Researcher: The target is the UPF0102 protein DEQ27_08365 from Bacteroidales: MAQHNDLGRWGEDFAVRMLEAKGYRIIERDWKDAHRDIDIIALDNDCLVFIEVKTRRAGTLLAPELAVDRRKIKNITLAANRYVKSNRIDFPLRFDIIAITGSNENSCKVEHIEDAFMPYYFR

The starting design is a 65-residue minibinder: MEIFEKVKKSGKDLTEEDKEELAKLIVELEKDDEKGALEILKYFRKNKRGWIYFDLIDLVNEKRK

In silico complex, binder last:
């Protein structure tokens, strides 16, 4: 069992392996900027995908929360904006969620929600 | 909507004037046709204009006051 302070890191590592198995090319991991963390940035063919990884322990009775709250959407939008402009990204963009339930790759459950949210906020 | 159709036809370039006009349209649509505003933004997000998409987002936020 992974140490409890490593759960998030394990989840990201597992997500990377899963994405590579699906044919994605990983561009960035744990990309950090003044406004924030983007867990994974990857190419799915000619689409640049910003991926939020959500990992939670097995035994949680609630379904994984798939919605991203408005503050989180704003933070991701700001971070992605900075990345895209700094690198002059001309690819189309997509924002995904990978939800992982468990802490062991042999028994965890994974849901990859493509195009999970729009990087835009009213106000 | 004339500016949106113009920009779809040009395809290659988006002048600063066109970005300004699009941002104005989006802000107005947010009031009464939120789905229309999102469709315009979705077009730019999906059509290989990542940096242009965020330029447009910045302008919309600026004009929203």
């Amino acid at each position: 069992m992974a140490q409890h302070n490593d759960l998030g890191r394990w989840g990201e590592d597992f997500a990377v392996r899963m994405l590579e198995a699906k044919g994605y090319r990983i561009i960035e991991r744990d990309w950090k900027d003044a406004h924030r963390d983007i867990d994974i940035i990857a190419l799915d063919n000619d689409c640049l995908v910003f991926i939020e990884v959500k990992t939670r322990r097995a035994g949680t009775l609630l379904a994984p929360e798939l919605a991203v709250d408005r503050r989180k959407i704003k933070n991701i939008t700001l971070a992605a904006n900075r990345y895209v402009k700094s690198n002059r990204i001309d690819f189309p963009l997509r924002f995904d969620i990978i939800a992982i339930t468990g802490s062991n790759e042999n028994s965890c459950k994974v849901e990859h929600i493509e195009d999970a949210f729009m990087p835009y906020y009213f106000r | 909507m004339e500016i949106f159709e113009k920009v779809k036809k040009s395809g290659k370039d988006l002048t600063e004037e066109d970005k300004e006009e699009l941002a104005k349209l989006i802000v107005e649509l947010e009031k009464d046709d939120e789905k229309g505003a999102l469709e315009i933004l979705k077009y730019f997000r999906k059509n290989k204009r990542g940096w242009i998409y965020f330029d447009l987002i910045d302008l919309v936020n600026e004009k929203r006051k």

Where does it sit?

Modeller: Mainly its third and fourth helices meet a target helix spanning T77 to K85, the stretch from R88 to F95, and the tail from D115 to R123. Here, residues numbered above 65 are the target's and the rest are the binder's. All structures and outcomes are predictions from modelled complexes, not measurements.

Researcher: The first round makes E34->V, L41->F and F54->Y. E34 touches F122, L41 touches Y120, and F54 nestles among A80, N81, V84 and L93. Is this a stronger or weaker candidate?

Modeller: Much weaker, by prediction. V34 loses its contact, F41 shifts to M118, and Y54 adds a hydrogen bond to the T77 backbone. The hydroxyl may suit that largely nonpolar pocket poorly, but no mutation is isolated.

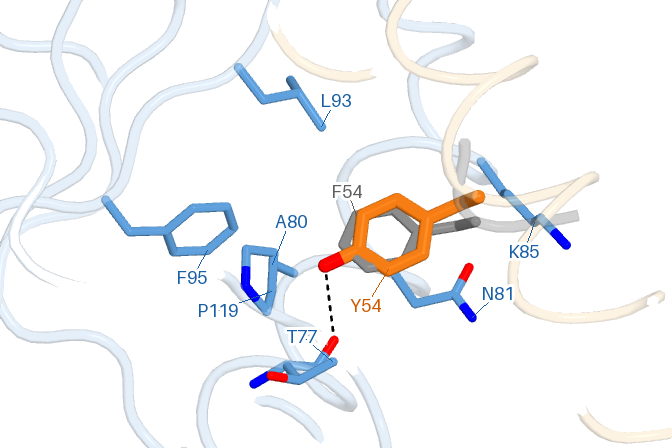
F54->Y near T77, A80, N81 and L93, with the old side chain gray, the new one orange and the target blue. Here and below, any dashes link polar atoms that lie close in one sampled model; the text follows the consensus of the predictions, so the two can differ.

Researcher: Next come R45->A, W51->R and I57->Y. R45 contacts L93, M118 and P119 and pairs with D115, W51 hydrogen-bonds to I89 and D90, and I57 touches Y120. Is binding better or worse?

Modeller: It is predicted to be far worse. R51 pairs with D90 but approaches the like-charged R88, and Y57 reaches T77, Y120 and F122. A45 keeps only M118 and a backbone bond to L93, so lost packing may contribute.

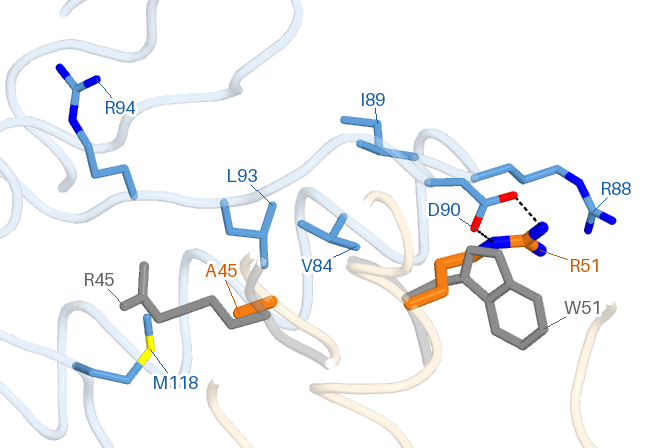
R45->A and W51->R near R88, D90, L93 and M118.

Researcher: Consider R45->K with R64->P, where R64 hydrogen-bonds to Y120 and Y121 and touches R123. Does that raise, lower or preserve binding?

Modeller: It lowers predicted binding. K45 keeps arginine's partners except M118, while P64 only grazes R123. Proline may also disturb the helix's end.

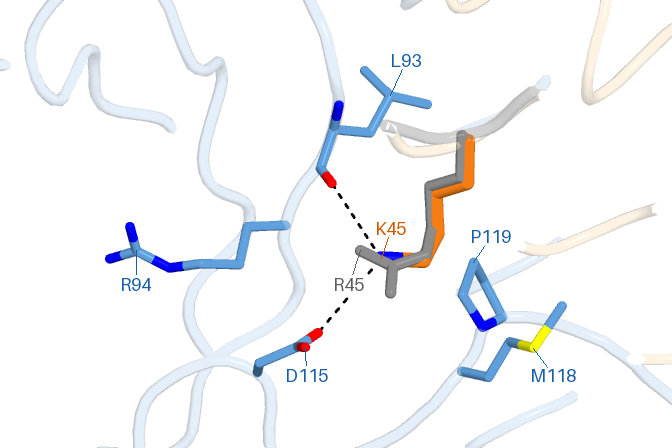
R45->K near L93, D115, M118 and P119.

Researcher: Characterise A37->M, K42->R and R45->I. A37 has no lasting contact, K42 brushes M118, and R45 still bridges to D115.

Modeller: Favourable: modelled binding improves, and this becomes the working design. M37 reaches Y120 and F122, while R42 still only brushes M118. I45 gives up the salt bridge but lies against L93, F95, M118 and P119. Added hydrophobic packing probably helps, though the credit cannot be divided.

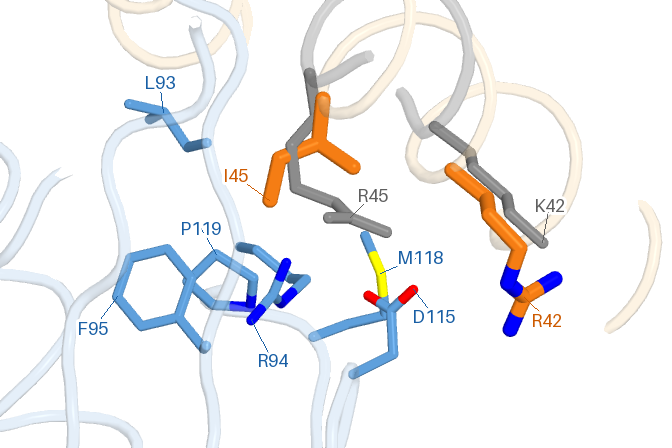
R45->I and K42->R near L93, F95, M118 and P119.

Researcher: I26 and I57 now touch F122, and F54 occupies its pocket. Are I26->T, F54->R and I57->P an improvement?

Modeller: No, a large predicted regression, with no reliable placement on the target. Burying a charge and putting proline mid-helix are both plausible causes.

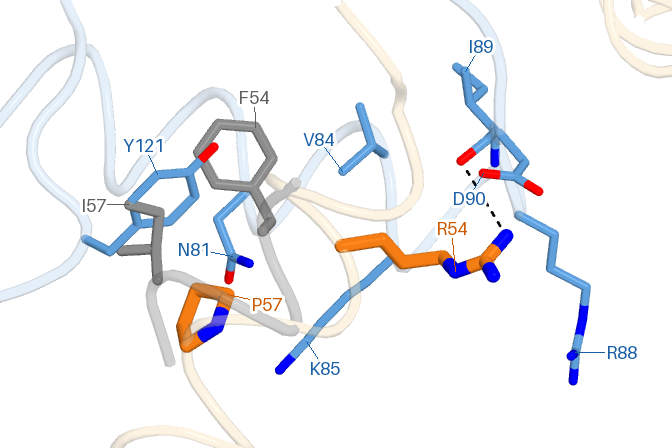
F54->R and I57->P near N81, V84, K85 and Y121.

Researcher: R49 touches D90, Y53 lies on M118 and hydrogen-bonds to P119, and F54 sits by V84. Would R49->M, Y53->I and F54->Y make a stronger or weaker candidate?

Modeller: Far weaker, the prediction suggests. The pose is too uncertain to read contacts from. Both variants with Y54 fare badly, which casts suspicion on it without proof.

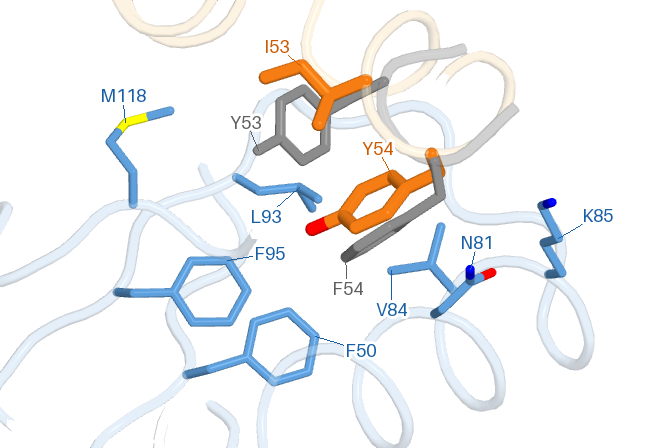
F54->Y and Y53->I laid onto the earlier design's pose, near N81, V84, L93 and M118.

Researcher: Tell me whether K48->A, Y53->F and D58->Q leave binding better or worse. K48 skims D90 to P92, Y53 rests on M118 and P119, and D58 bonds to N81 and K85.

Modeller: Much worse, as modelled. A48 touches F91, F53 keeps its packing without the hydrogen bond, and Q58 holds neither partner. The lost polar links may be costly.

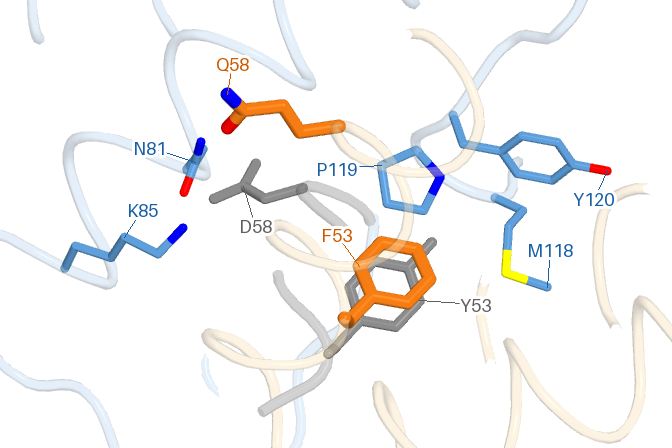
Y53->F and D58->Q near N81, K85, M118 and P119.

Researcher: Consider L38->M and V60->T. L38 touches Y120 and V60 touches F122. What happens to binding?

Modeller: It is expected to drop. M38 adds M118, but T60 and L41 both lose F122. Thinner nonpolar cover on that ring may be responsible.

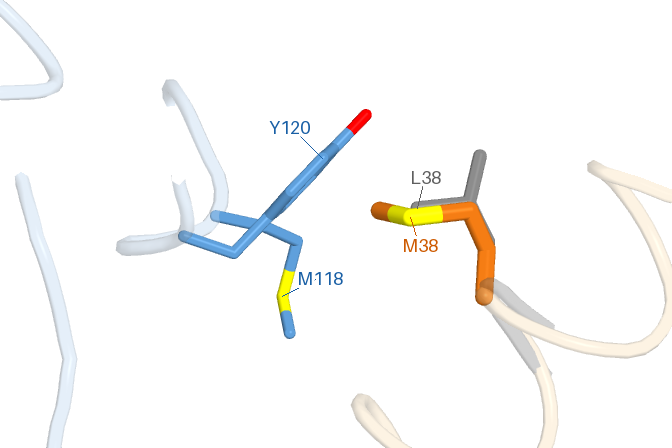
L38->M near M118 and Y120.

Researcher: Characterise F54->L with I57->T. F54 fills the pocket by A80 and V84, and I57 touches F122.

Modeller: Strongly unfavourable in the prediction, and no dependable pose emerges. Leucine may underfill the pocket, while threonine offers less nonpolar surface.

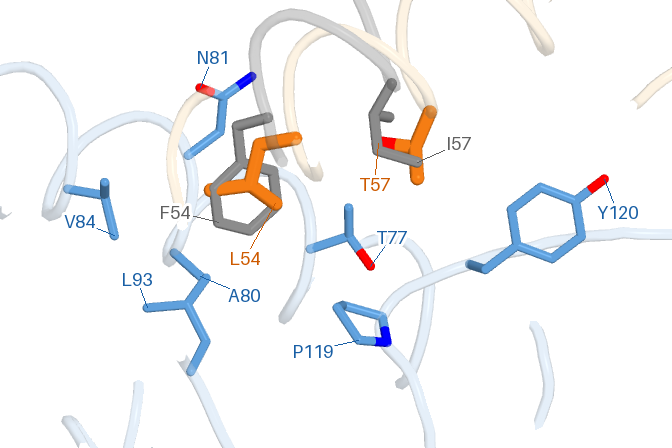
F54->L and I57->T near A80, V84, L93 and Y120.

Researcher: Are Y53->F and R64->K an improvement? Y53 contacts M118 and P119, and R64 now lies on F122 and bonds to its backbone.

Modeller: No, predicted binding is about equal, so the working design stays. F53 keeps P119, and K64 touches F122 and R123. Both lost hydrogen bonds seem dispensable, unless the effects cancel.

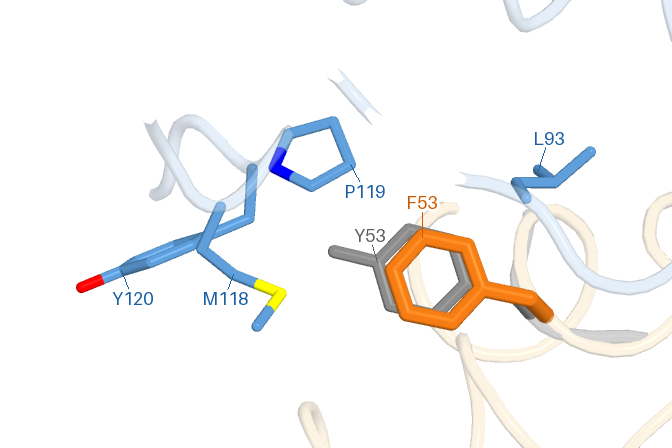
Y53->F near M118, P119 and Y120.

Researcher: Would I57->Y alone, replacing a contact with F122, make a stronger or weaker candidate?

Modeller: Weaker, the model suggests. Y57 reaches T77 and Y120 and bonds to the Y121 backbone, but leaves F122. I26 also loses F122, and Y53 loses M118, so the bulky ring may unsettle its neighbours.

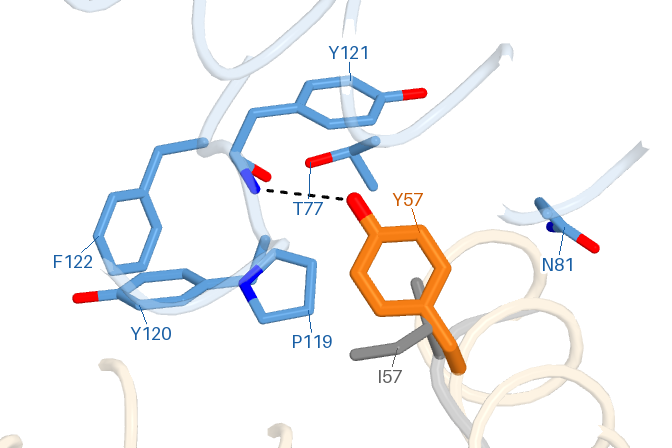
I57->Y near T77, Y120, Y121 and F122.

Researcher: L38 touches Y120, L41 touches Y120 and F122, and R49 touches D90. Do L38->I, L41->F and R49->E leave binding better or worse?

Modeller: Worse, by prediction. I38 loses contact, F41 keeps only Y120, and E49 puts an acid beside D90. I26 and I57 also release F122, suggesting a poorer fit around the tail.

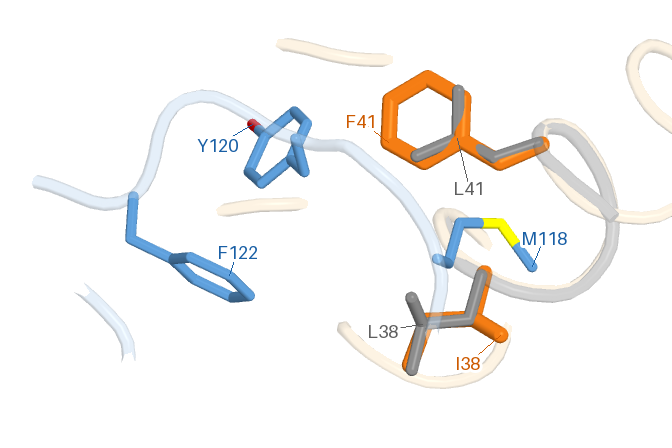
L41->F and L38->I near M118, Y120 and F122.

Researcher: Consider E30->R, L38->M and N61->D. E30 and N61 touch F122, and L38 touches Y120. Is binding raised, lowered or preserved?

Modeller: Sharply lowered, in the model. D61 gains a salt bridge with R123 and M38 adds F122, but R30 disengages, and M37 and L41 lose Y120. New charge pairs apparently fail to replace that packing.

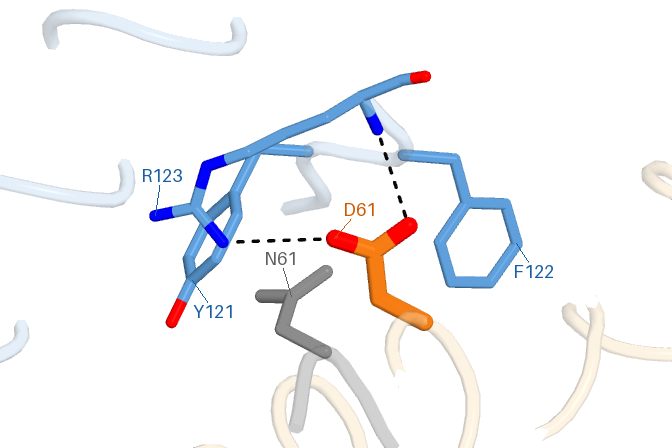
N61->D near Y121, F122 and R123.

Researcher: Characterise D58->Q alone. D58 hydrogen-bonds to N81 and forms a salt bridge with K85.

Modeller: Unfavourable: computed binding suffers. Q58 retains just a hydrogen bond to K85. The short, charged aspartate probably serves both partners better, which may explain part of the earlier loss with Q58.

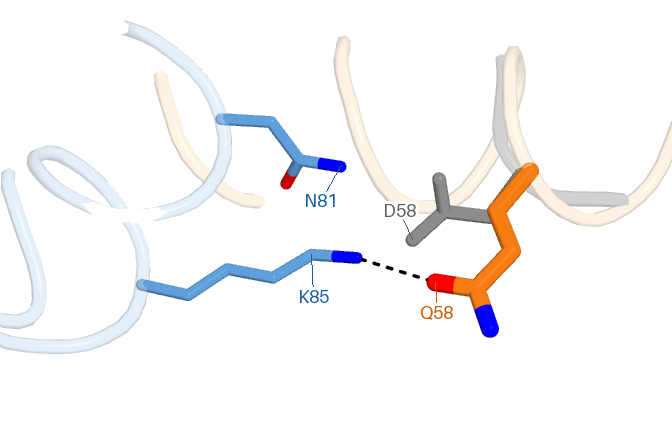
D58->Q near N81 and K85.

Researcher: Is R64->L an improvement? R64 lies on F122 and bonds to its backbone.

Modeller: Yes, a predicted improvement, and it joins the working design. L64 stays on F122 without the hydrogen bond. Leucine probably suits the ring and removes a positive charge near R123, which lysine retained. Unlike proline, it also favours a helix.

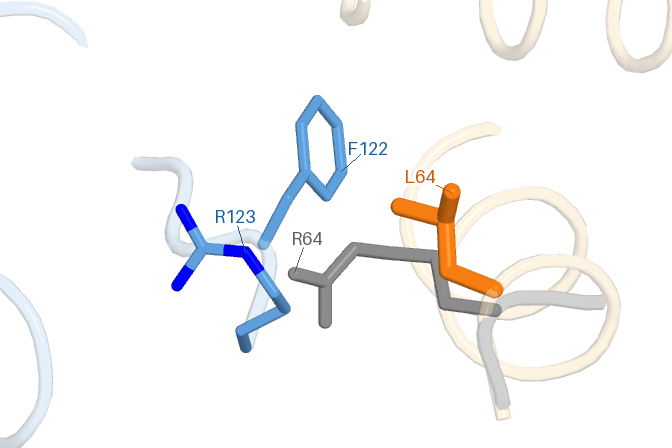
R64->L near F122 and R123.

Researcher: R49 now forms a salt bridge with D90, and W51 bonds to D90 and the I89 backbone. Would R49->G with W51->R be a stronger or weaker candidate?

Modeller: Stronger, as predicted, so both are carried forward. G49 only skims D90 to P92, while R51 takes over the salt bridge, keeps the I89 bond and lies against V84 and R88, despite R88's like charge. Glycine may ease the turn into the helix. R51 also appeared in a much poorer variant, so its value may depend on its companions.

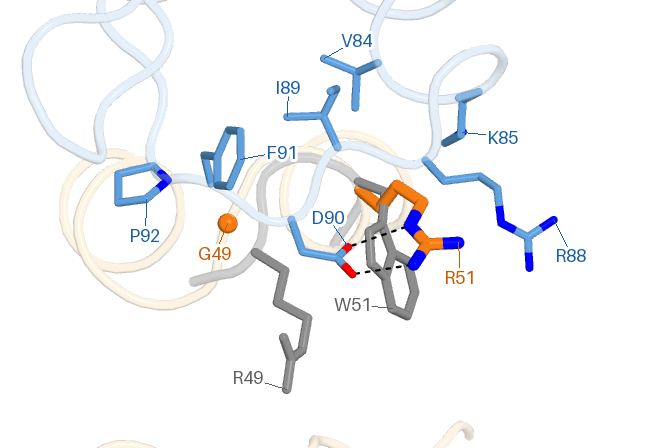
W51->R and R49->G near V84, R88, I89 and D90.

Researcher: Which design is best overall?

Modeller: That last one, carrying A37->M, K42->R, R45->I, R49->G, W51->R and R64->L. Its modelled interface is confident and its predicted binding far better than the start's: MEIFEKVKKSGKDLTEEDKEELAKLIVELEKDDEKGMLEILRYFIKNKGGRIYFDLIDLVNEKLK

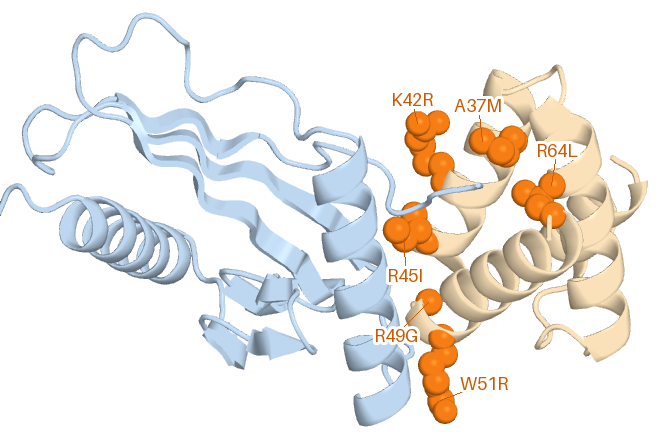
The final complex, with the target pale blue, the binder pale orange and the mutated side chains as orange spheres.

Researcher: What does this target want from a binder?

Modeller: The predictions favour nonpolar cover for Y120 and F122, supplied by M37, L38, L41, I57, V60 and L64. They favour isoleucine at 45 against L93 and F95, an aromatic ring at 53 over P119, and phenylalanine at 54 among A80, N81, V84 and L93, although 54 is never changed alone. The polar anchors are D55 and D58 facing K85, R51 facing D90 alongside G49, and backbone bonds to I89, F91 and L93.

The predictions argue against glutamine at 58 and tyrosine at 57. Less directly, they discourage replacing F54, putting proline in the last helix, and giving up packing on Y120 or F122 for extra polar bonds.